# Designing a nanobody against quinol monooxygenase YgiN

Target, YgiN from Alphaproteobacteria: MITEIATVEIKPGTEQEFEAAVEKASAISGVPGNYGVQLHRSIQNPTRYRVMSRWESVAHHHAFRDSPQAQEYFALVGPFLMGTPEVEHTETVLATF

Starting nanobody: EVQLVESGGGLVEAGGSLRLSCVASGLDIGKHPMAWFRQVPGQEREFVSHISGKDGSTYYADSVKGRFTISRDNAKNAMYLQMNELKPDDTAVYYCAAFVFYDYGDSSEGFKIFWGQGTQVTVSS

Predicted structure:
């Protein structure tokens, strides 16, 4: 079980539309090994977001990239992105909540 | 420089057929997931069909399943969409897309979406 953390910048003034697009894209079913998504907006820089996705493994996330579900996902959210998202895969080593 | 160029659109009567082509340069389409999308002015872009970059498996939106067939020819670096039993509701601009994922440095990954210019398909009733 891993957490993917994607840092994205979006076009200023499109925050509500981007958030709605992420919600719609996250409802796409049939994504093997995905356990959920959280979207966090930076308080300090409100056009910057963190997309936190829980995956069974890094391999499941990479298989998603090749899937039709990923293409639908990125077609929905891609119009709002400024630049290339920065992605890191992490393990939870401590959780107190 | 990556370029995707669609062709094969046009005017066709309902029930007819068209074959769209997407020729790529600067990218080996056999190594990346590829898709067709369509868009009616004033509406959101709609997924139509996908072909896997890994094993060539295919996937279709329910609205076109059984009527459309996606394929590719790696030697020509081209992707195709065979559209049969066309309906007025299939009228749209059709785009091919390539989804390219790559790493930045040691700790991050990224992606780019390359779109073609689009080709108009018009189905008359």
């Amino acid at each position: 079980m891993i957490t993917e953390i994607a840092t994205v910048e979006i076009k200023p003034g499109t925050e509500q539309e981007f958030e709605a697009a992420v919600e719609k894209a996250s409802a796409i079913s049939g994504v093997p090994g995905n356990y959920g998504v959280q979207l966090h907006r930076s308080i300090q820089n409100p056009t910057r977001y963190r997309v936190m996705s829980r995956w069974e493994s890094v391999a499941h996330h990479h298989a998603f990239r090749d899937s039709p579900q990923a293409q639908e996902y990125f077609a929905l959210v891609g119009p709002f992105l400024m630049g290339t998202p920065e992605v890191e895969h992490t393990e939870t080593v401590l959780a107190t909540f | 420089e990556v370029q995707l160029v669609e062709s094969g659109g046009g005017l066709v009567e309902a029930g007819g057929s068209l074959r769209l082509s997407c020729v790529a340069s600067g990218l080996d389409i056999g190594k990346h997931p590829m898709a067709w999308f369509r868009q009616v002015p004033g509406q959101e872009r709609e997924f139509v069909s996908h072909i896997s970059g890994k094993d060539g498996s295919t996937y279709y939106a329910d609205s076109v399943k059984g009527r459309f067939t996606i394929s590719r020819d790696n030697a020509k670096n081209a992707m195709y969409l065979q559209m049969n039993e066309l309906k007025p509701d299939d009228t749209a601009v059709y785009y091919c897309a390539a989804f390219v994922f790559y790493d930045y440095g040691d700790s991050s990954e990224g992606f780019k979406i390359f779109w073609g210019q689009g080709t108009q398909v018009t189905v008359s009733s």

The site spans the target's helical surface around R65, D66, Q71 and F74, and a loop and strand from L81 to H89. The nanobody meets it with its binding loops (CDRs) and several framework residues. Numbering is sequential along each chain.

All structures and outcomes here are computed predictions, untested by experiment. Each mutant is built on the reference, the best design so far, and its substitutions carry forward only if it improves on that design. Residues belong to the binder unless marked as the target's.

## F99M + S107W + E109K

Problem: In CDR3, F99 touches target Q71 and F74, S107 grazes the strand, and E109 forms a salt bridge with target R65. Would these substitutions strengthen binding?

Solution: No, it is predicted to weaken, and no reliable pose emerges. Lysine may be repelled by target R65, though its effect is not isolated.

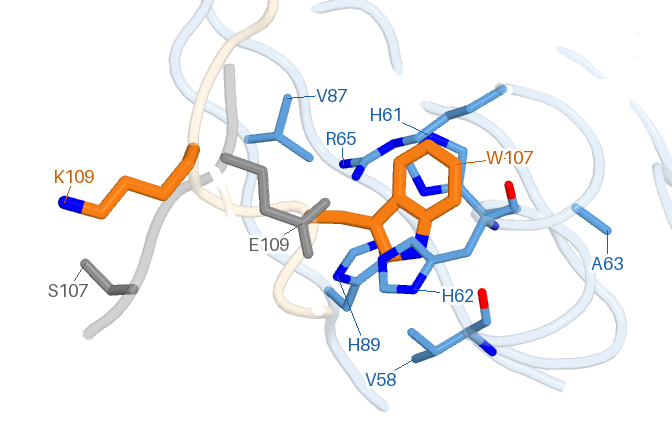
E109K and S107W overlaid on the reference pose near target R65 and V87, with old side chains gray, new ones orange and target residues blue. Here and below, any dashes link polar atoms that lie close in one sampled model; the text follows the consensus of the predictions, so the two can differ.

## S52I + Y104N + S108G

Problem: S52 in CDR2 hydrogen-bonds to target D66, while Y104 and S108 in CDR3 graze target T84 and touch target E86, respectively. Good idea or bad idea?

Solution: Bad idea; predicted binding drops sharply. The pose is uncertain, but isoleucine lacks serine's hydrogen-bonding hydroxyl, and glycine may loosen CDR3.

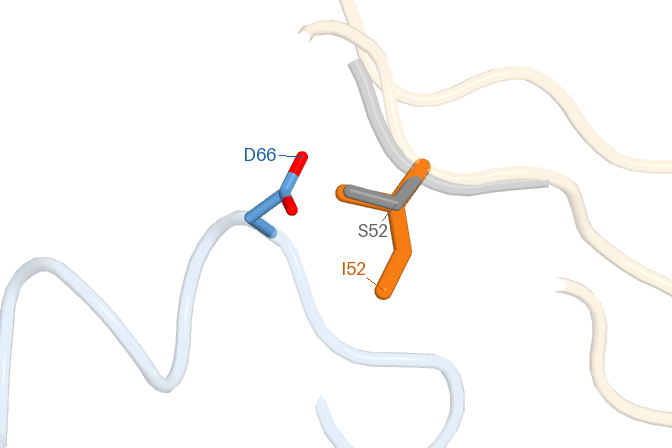
S52I overlaid on the reference pose beside target D66.

## H50V + F99M + Y102N

Problem: H50 in CDR2 hydrogen-bonds to the target's D66 backbone and Q71, F99 touches target F74, and Y102 has no steady partner. How does this mutant stack up?

Solution: Far behind the reference in predicted binding, with no settled pose. Valine cannot supply histidine's side-chain hydrogen bonds, which may contribute.

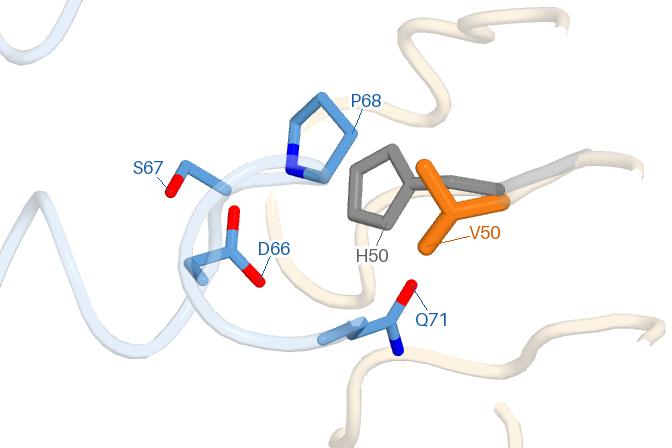
H50V overlaid on the reference pose near target D66 and Q71.

## Y59R + G110D + F111I

Problem: Y59 in CDR2 rests on target P68, G110 skims target T84 and P85, and F111 nestles against target F74, L81 and P85. Would the complex be more or less stable?

Solution: Less stable, the prediction says, leaving the pose unresolved. The smaller isoleucine may underfill that hydrophobic patch.

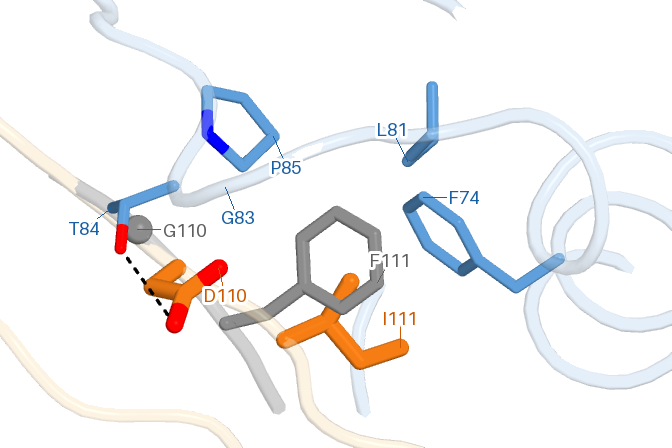
F111I and G110D near target F74, L81 and P85.

## H50Y + S52F + S107R

Problem: H50 and S52 both hydrogen-bond to target D66, and S107 brushes the strand. Will the target be bound less tightly?

Solution: Yes, far less tightly in the prediction. New contacts are unclear, but two larger aromatic side chains could crowd target D66.

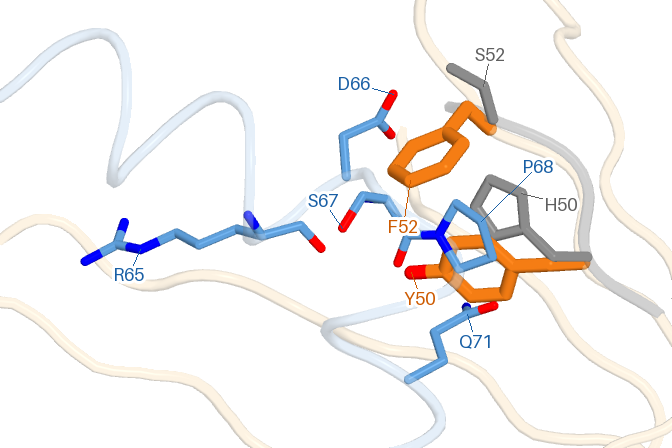
H50Y and S52F overlaid on the reference pose near target D66 and P68.

## P33R + Y102G + F111Y

Problem: P33 in CDR1 touches target D66, Y102 has no regular contact, and F111 occupies the hydrophobic patch. Would binding get stronger?

Solution: No, it is expected to weaken greatly, with no dependable pose. Burying tyrosine's hydroxyl may be costly, and losing proline while adding glycine could slacken the loops.

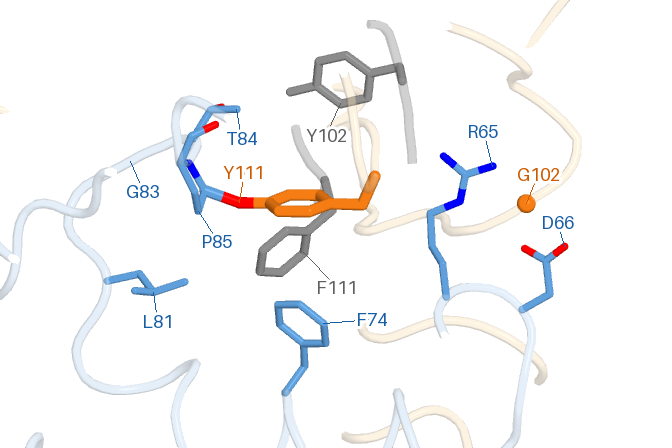
F111Y and Y102G with target F74, L81 and P85.

## Y102N + S107W + E109S

Problem: Y102 and S107 make little contact, whereas E109 bonds to target H62, R65 and V87. Good or bad for binding?

Solution: Bad; computed binding falls steeply, and the binder's placement is uncertain. Serine probably gives up the salt bridge without offering much packing in return.

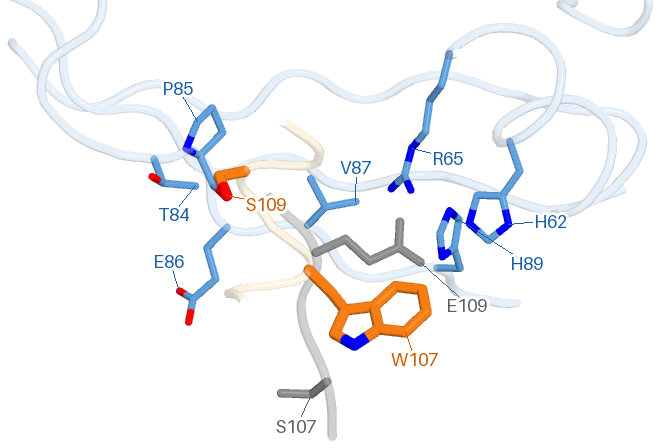
E109S and S107W overlaid on the reference pose near target H62, R65 and V87.

## S52N + Y102Q + S108R

Problem: S52 bonds to target D66, Y102 lacks a steady contact, and S108 touches target E86. How does this mutant compare with the reference?

Solution: Behind it in predicted binding. Arginine might seem suited to target E86, but without a trustworthy pose, contacts cannot explain the result.

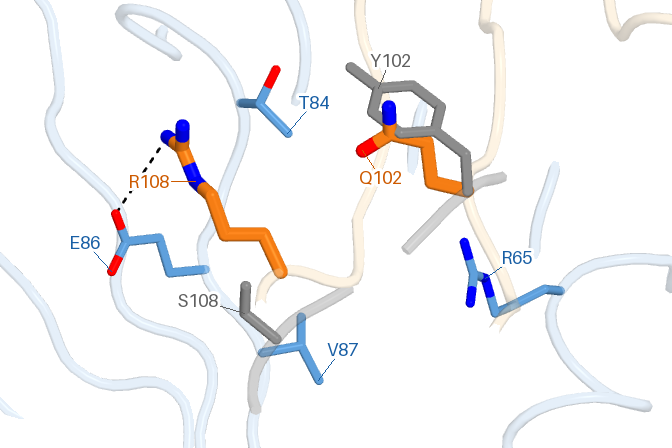
S108R and Y102Q with target T84 and E86.

## H50L + E109V + F111I

Problem: H50 bonds to target D66 and Q71, E109 pairs with target R65, and F111 covers the hydrophobic patch. Would the complex gain or lose stability?

Solution: It is modelled as far less stable, with no clear pose. Losing polar bonds and an aromatic ring together may weaken both halves of the interface.

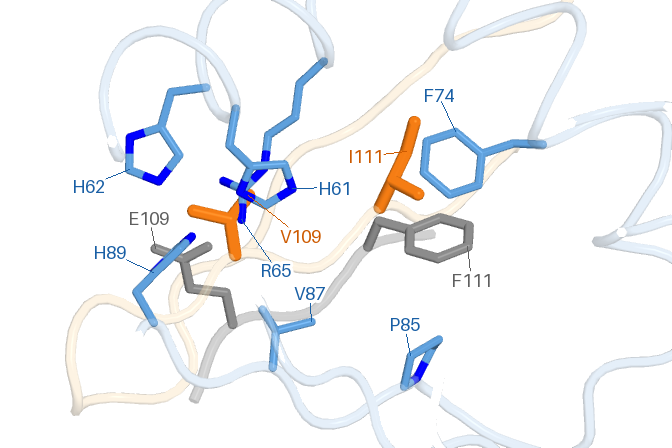
E109V and F111I overlaid on the reference pose near target R65, F74 and V87.

## F101L + Y102A + F111L

Problem: F101 lies against target R65 and F74, F111 also meets target F74, and Y102 has no lasting partner. Will the target be held less tightly?

Solution: Yes, predicted binding is much weaker. The pose is unreliable, but two leucines may cover target F74 less well than two rings.

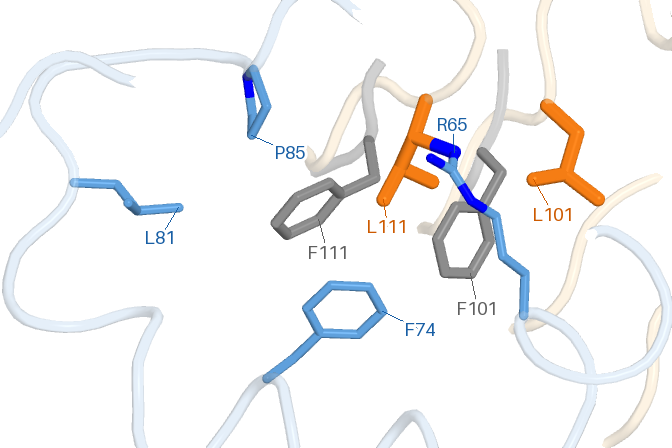
F111L and F101L near target R65, F74 and L81.

## F99L + S108K + E109L

Problem: F99 touches target Q71 and F74, S108 meets target E86, and E109 bonds to target H62, R65 and V87. Would this mutant bind more strongly?

Solution: Yes, predicted binding strengthens, and this becomes the reference. L99 adds target A70, and K108 touches target T84. L109 lies against target F74 and V87 and bonds backbone to backbone with target P85, while S107 takes over the backbone bond to target V87. Hydrophobic packing and strand pairing may together outweigh the lost salt bridge.

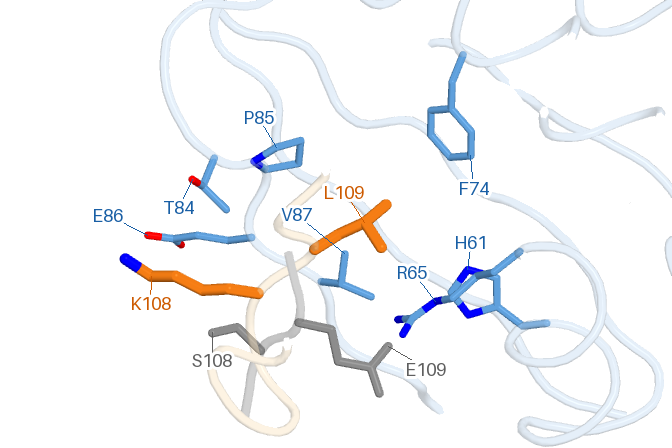
E109L and S108K near target F74, T84 and V87.

## D28T + F101W + I113Q

Problem: D28 in CDR1 has no steady contact, F101 touches target R65 and F74, and I113 in CDR3 touches target F74 and A75. Good idea or bad idea?

Solution: Good idea; predicted affinity rises, and all three substitutions carry forward. W101 keeps its packing and hydrogen-bonds to the target's R65 backbone. Q113 bonds to target Q71 and the backbones of target Q71 and A75, while T28 still lacks a partner. The gain plausibly comes from adding hydrogen-bond donors while keeping target F74 covered.

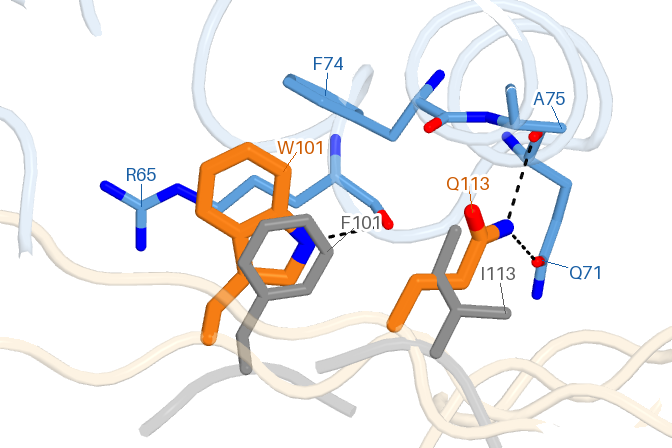
I113Q and F101W with target R65, Q71, F74 and A75.

## S52R + L99H + S107G

Problem: S52 bonds to target D66, L99 touches target A70, Q71 and F74, and S107 pairs with the target's V87 backbone. Where does this mutant stand?

Solution: Far behind the reference, by prediction. R52 bonds to the target's D66 backbone and H99 to target Q71, but G107 releases the strand, and W101 and Q113 each lose a bond to the target backbone. The new polar contacts apparently cannot repay those losses.

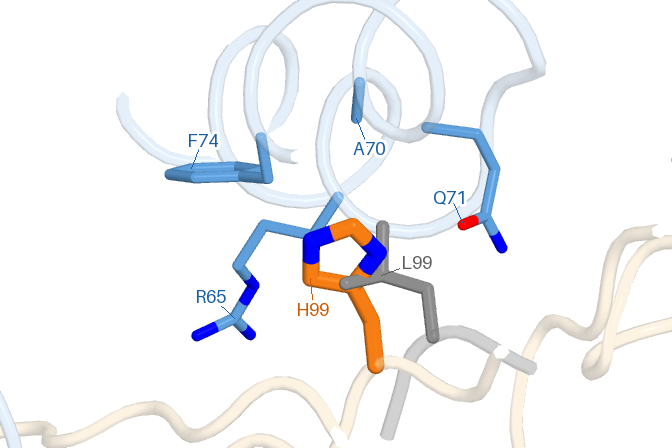
L99H near target A70, Q71 and F74.

## H50M + Y104Q + F111Y

Problem: H50 bonds to the target's D66 backbone, Y104 now rests on target T84, and F111 fills the hydrophobic patch. Would the complex be more or less stable?

Solution: Much less stable in the prediction, with no convincing pose. Losing histidine's hydrogen bond or pushing a hydroxyl into the patch could be responsible.

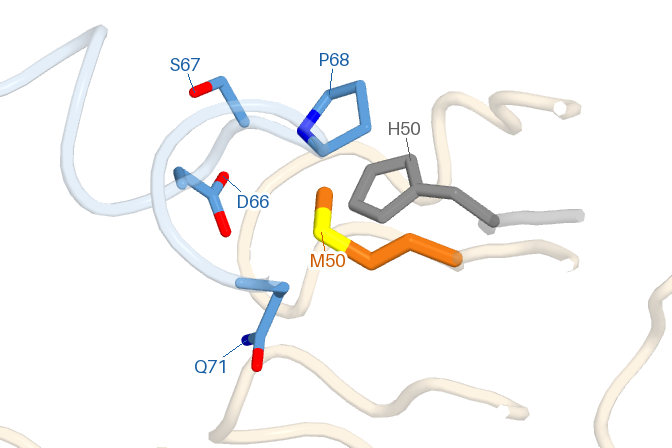
H50M near target D66, S67 and P68.

## W101L + K108N + F111P

Problem: W101 and F111 both contact target F74, and K108 now touches target E86. Will the grip on the target loosen?

Solution: Yes, it is predicted to loosen greatly. New contacts are uncertain, but removing both rings probably strips packing, and proline may distort CDR3.

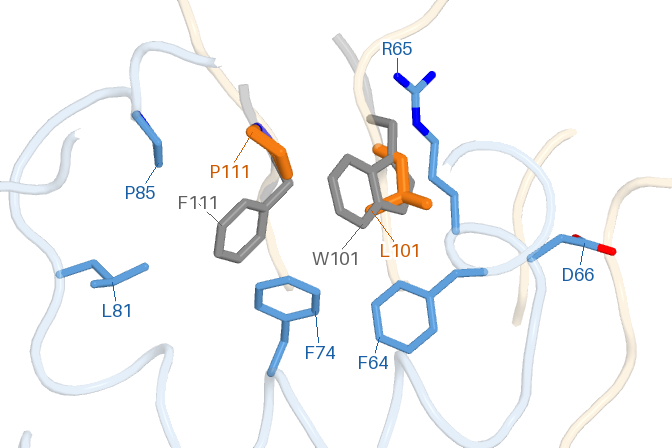
W101L and F111P overlaid on the reference pose near target R65, F74 and P85.

## Y102W + Y104L + L109F

Problem: Y102 has no steady partner, Y104 touches target T84, and L109 now leans on target R65. Would these substitutions strengthen binding?

Solution: Yes, modelled binding strengthens, making this the reference. W102 reaches target T84, and L104 meets target E86. F109 lies against target R65 and H89 and pairs with the target's V87 backbone. W101 loses its hydrogen bond but gains contact with target H61. Broader packing probably helps, though no single substitution can take the credit.

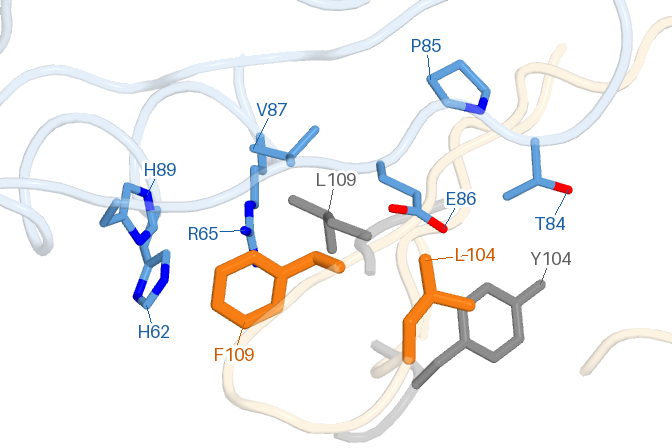
L109F and Y104L near target R65, E86 and H89.

## I29V + P33N + F109E

Problem: In CDR1, I29 makes no steady contact and P33 meets target D66 and Q71. F109 touches target R65 and H89. Good or bad for binding?

Solution: Bad; predicted binding drops. E109 restores the salt bridge to target R65 and N33 adds hydrogen bonds, but S52 and G53 lose theirs to target D66. Asparagine may compete with CDR2, and losing the ring may cost packing.

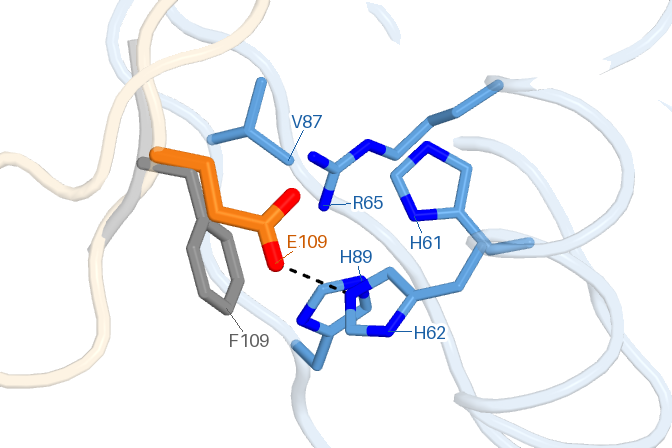
F109E near target H62, R65 and H89.

## The final design

The best design carries D28T + F99L + F101W + Y102W + Y104L + S108K + E109F + I113Q. It has a confidently modelled interface and is predicted to bind far better than the start.

Final sequence: EVQLVESGGGLVEAGGSLRLSCVASGLTIGKHPMAWFRQVPGQEREFVSHISGKDGSTYYADSVKGRFTISRDNAKNAMYLQMNELKPDDTAVYYCAALVWWDLGDSKFGFKQFWGQGTQVTVSS

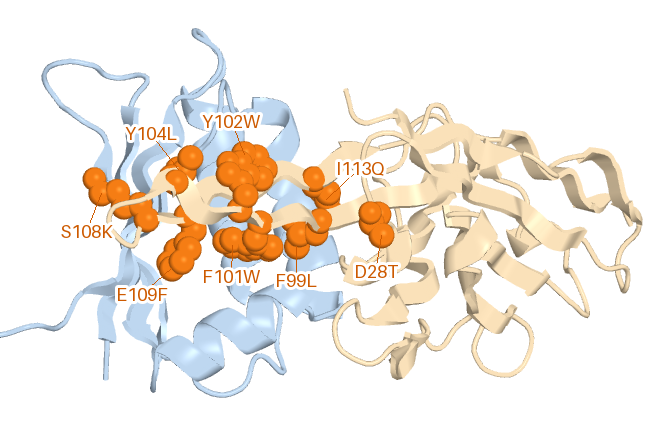
The final complex, with the target pale blue, the binder pale orange and changed side chains as orange spheres.

## What this target wants

Because the substitutions come in groups, preferences at single positions are inferences. The predictions favor surrounding target F74 with leucine at 99, tryptophan at 101 and phenylalanine at 111, with glutamine at 113 hydrogen-bonding to the helix. Along the target's loop and strand, they favor hydrophobic side chains at 102 and 104, leucine or phenylalanine at 109, and backbone pairing with target V87.

Around target D66 and P68, they favor keeping P33, H50, S52 and Y59. Framework residues F37, E44, F47 and W115 also contact the target but are untested. The predictions disfavor bulk at 52, smaller or more polar side chains at 111, and trading packing at 109 for a salt bridge.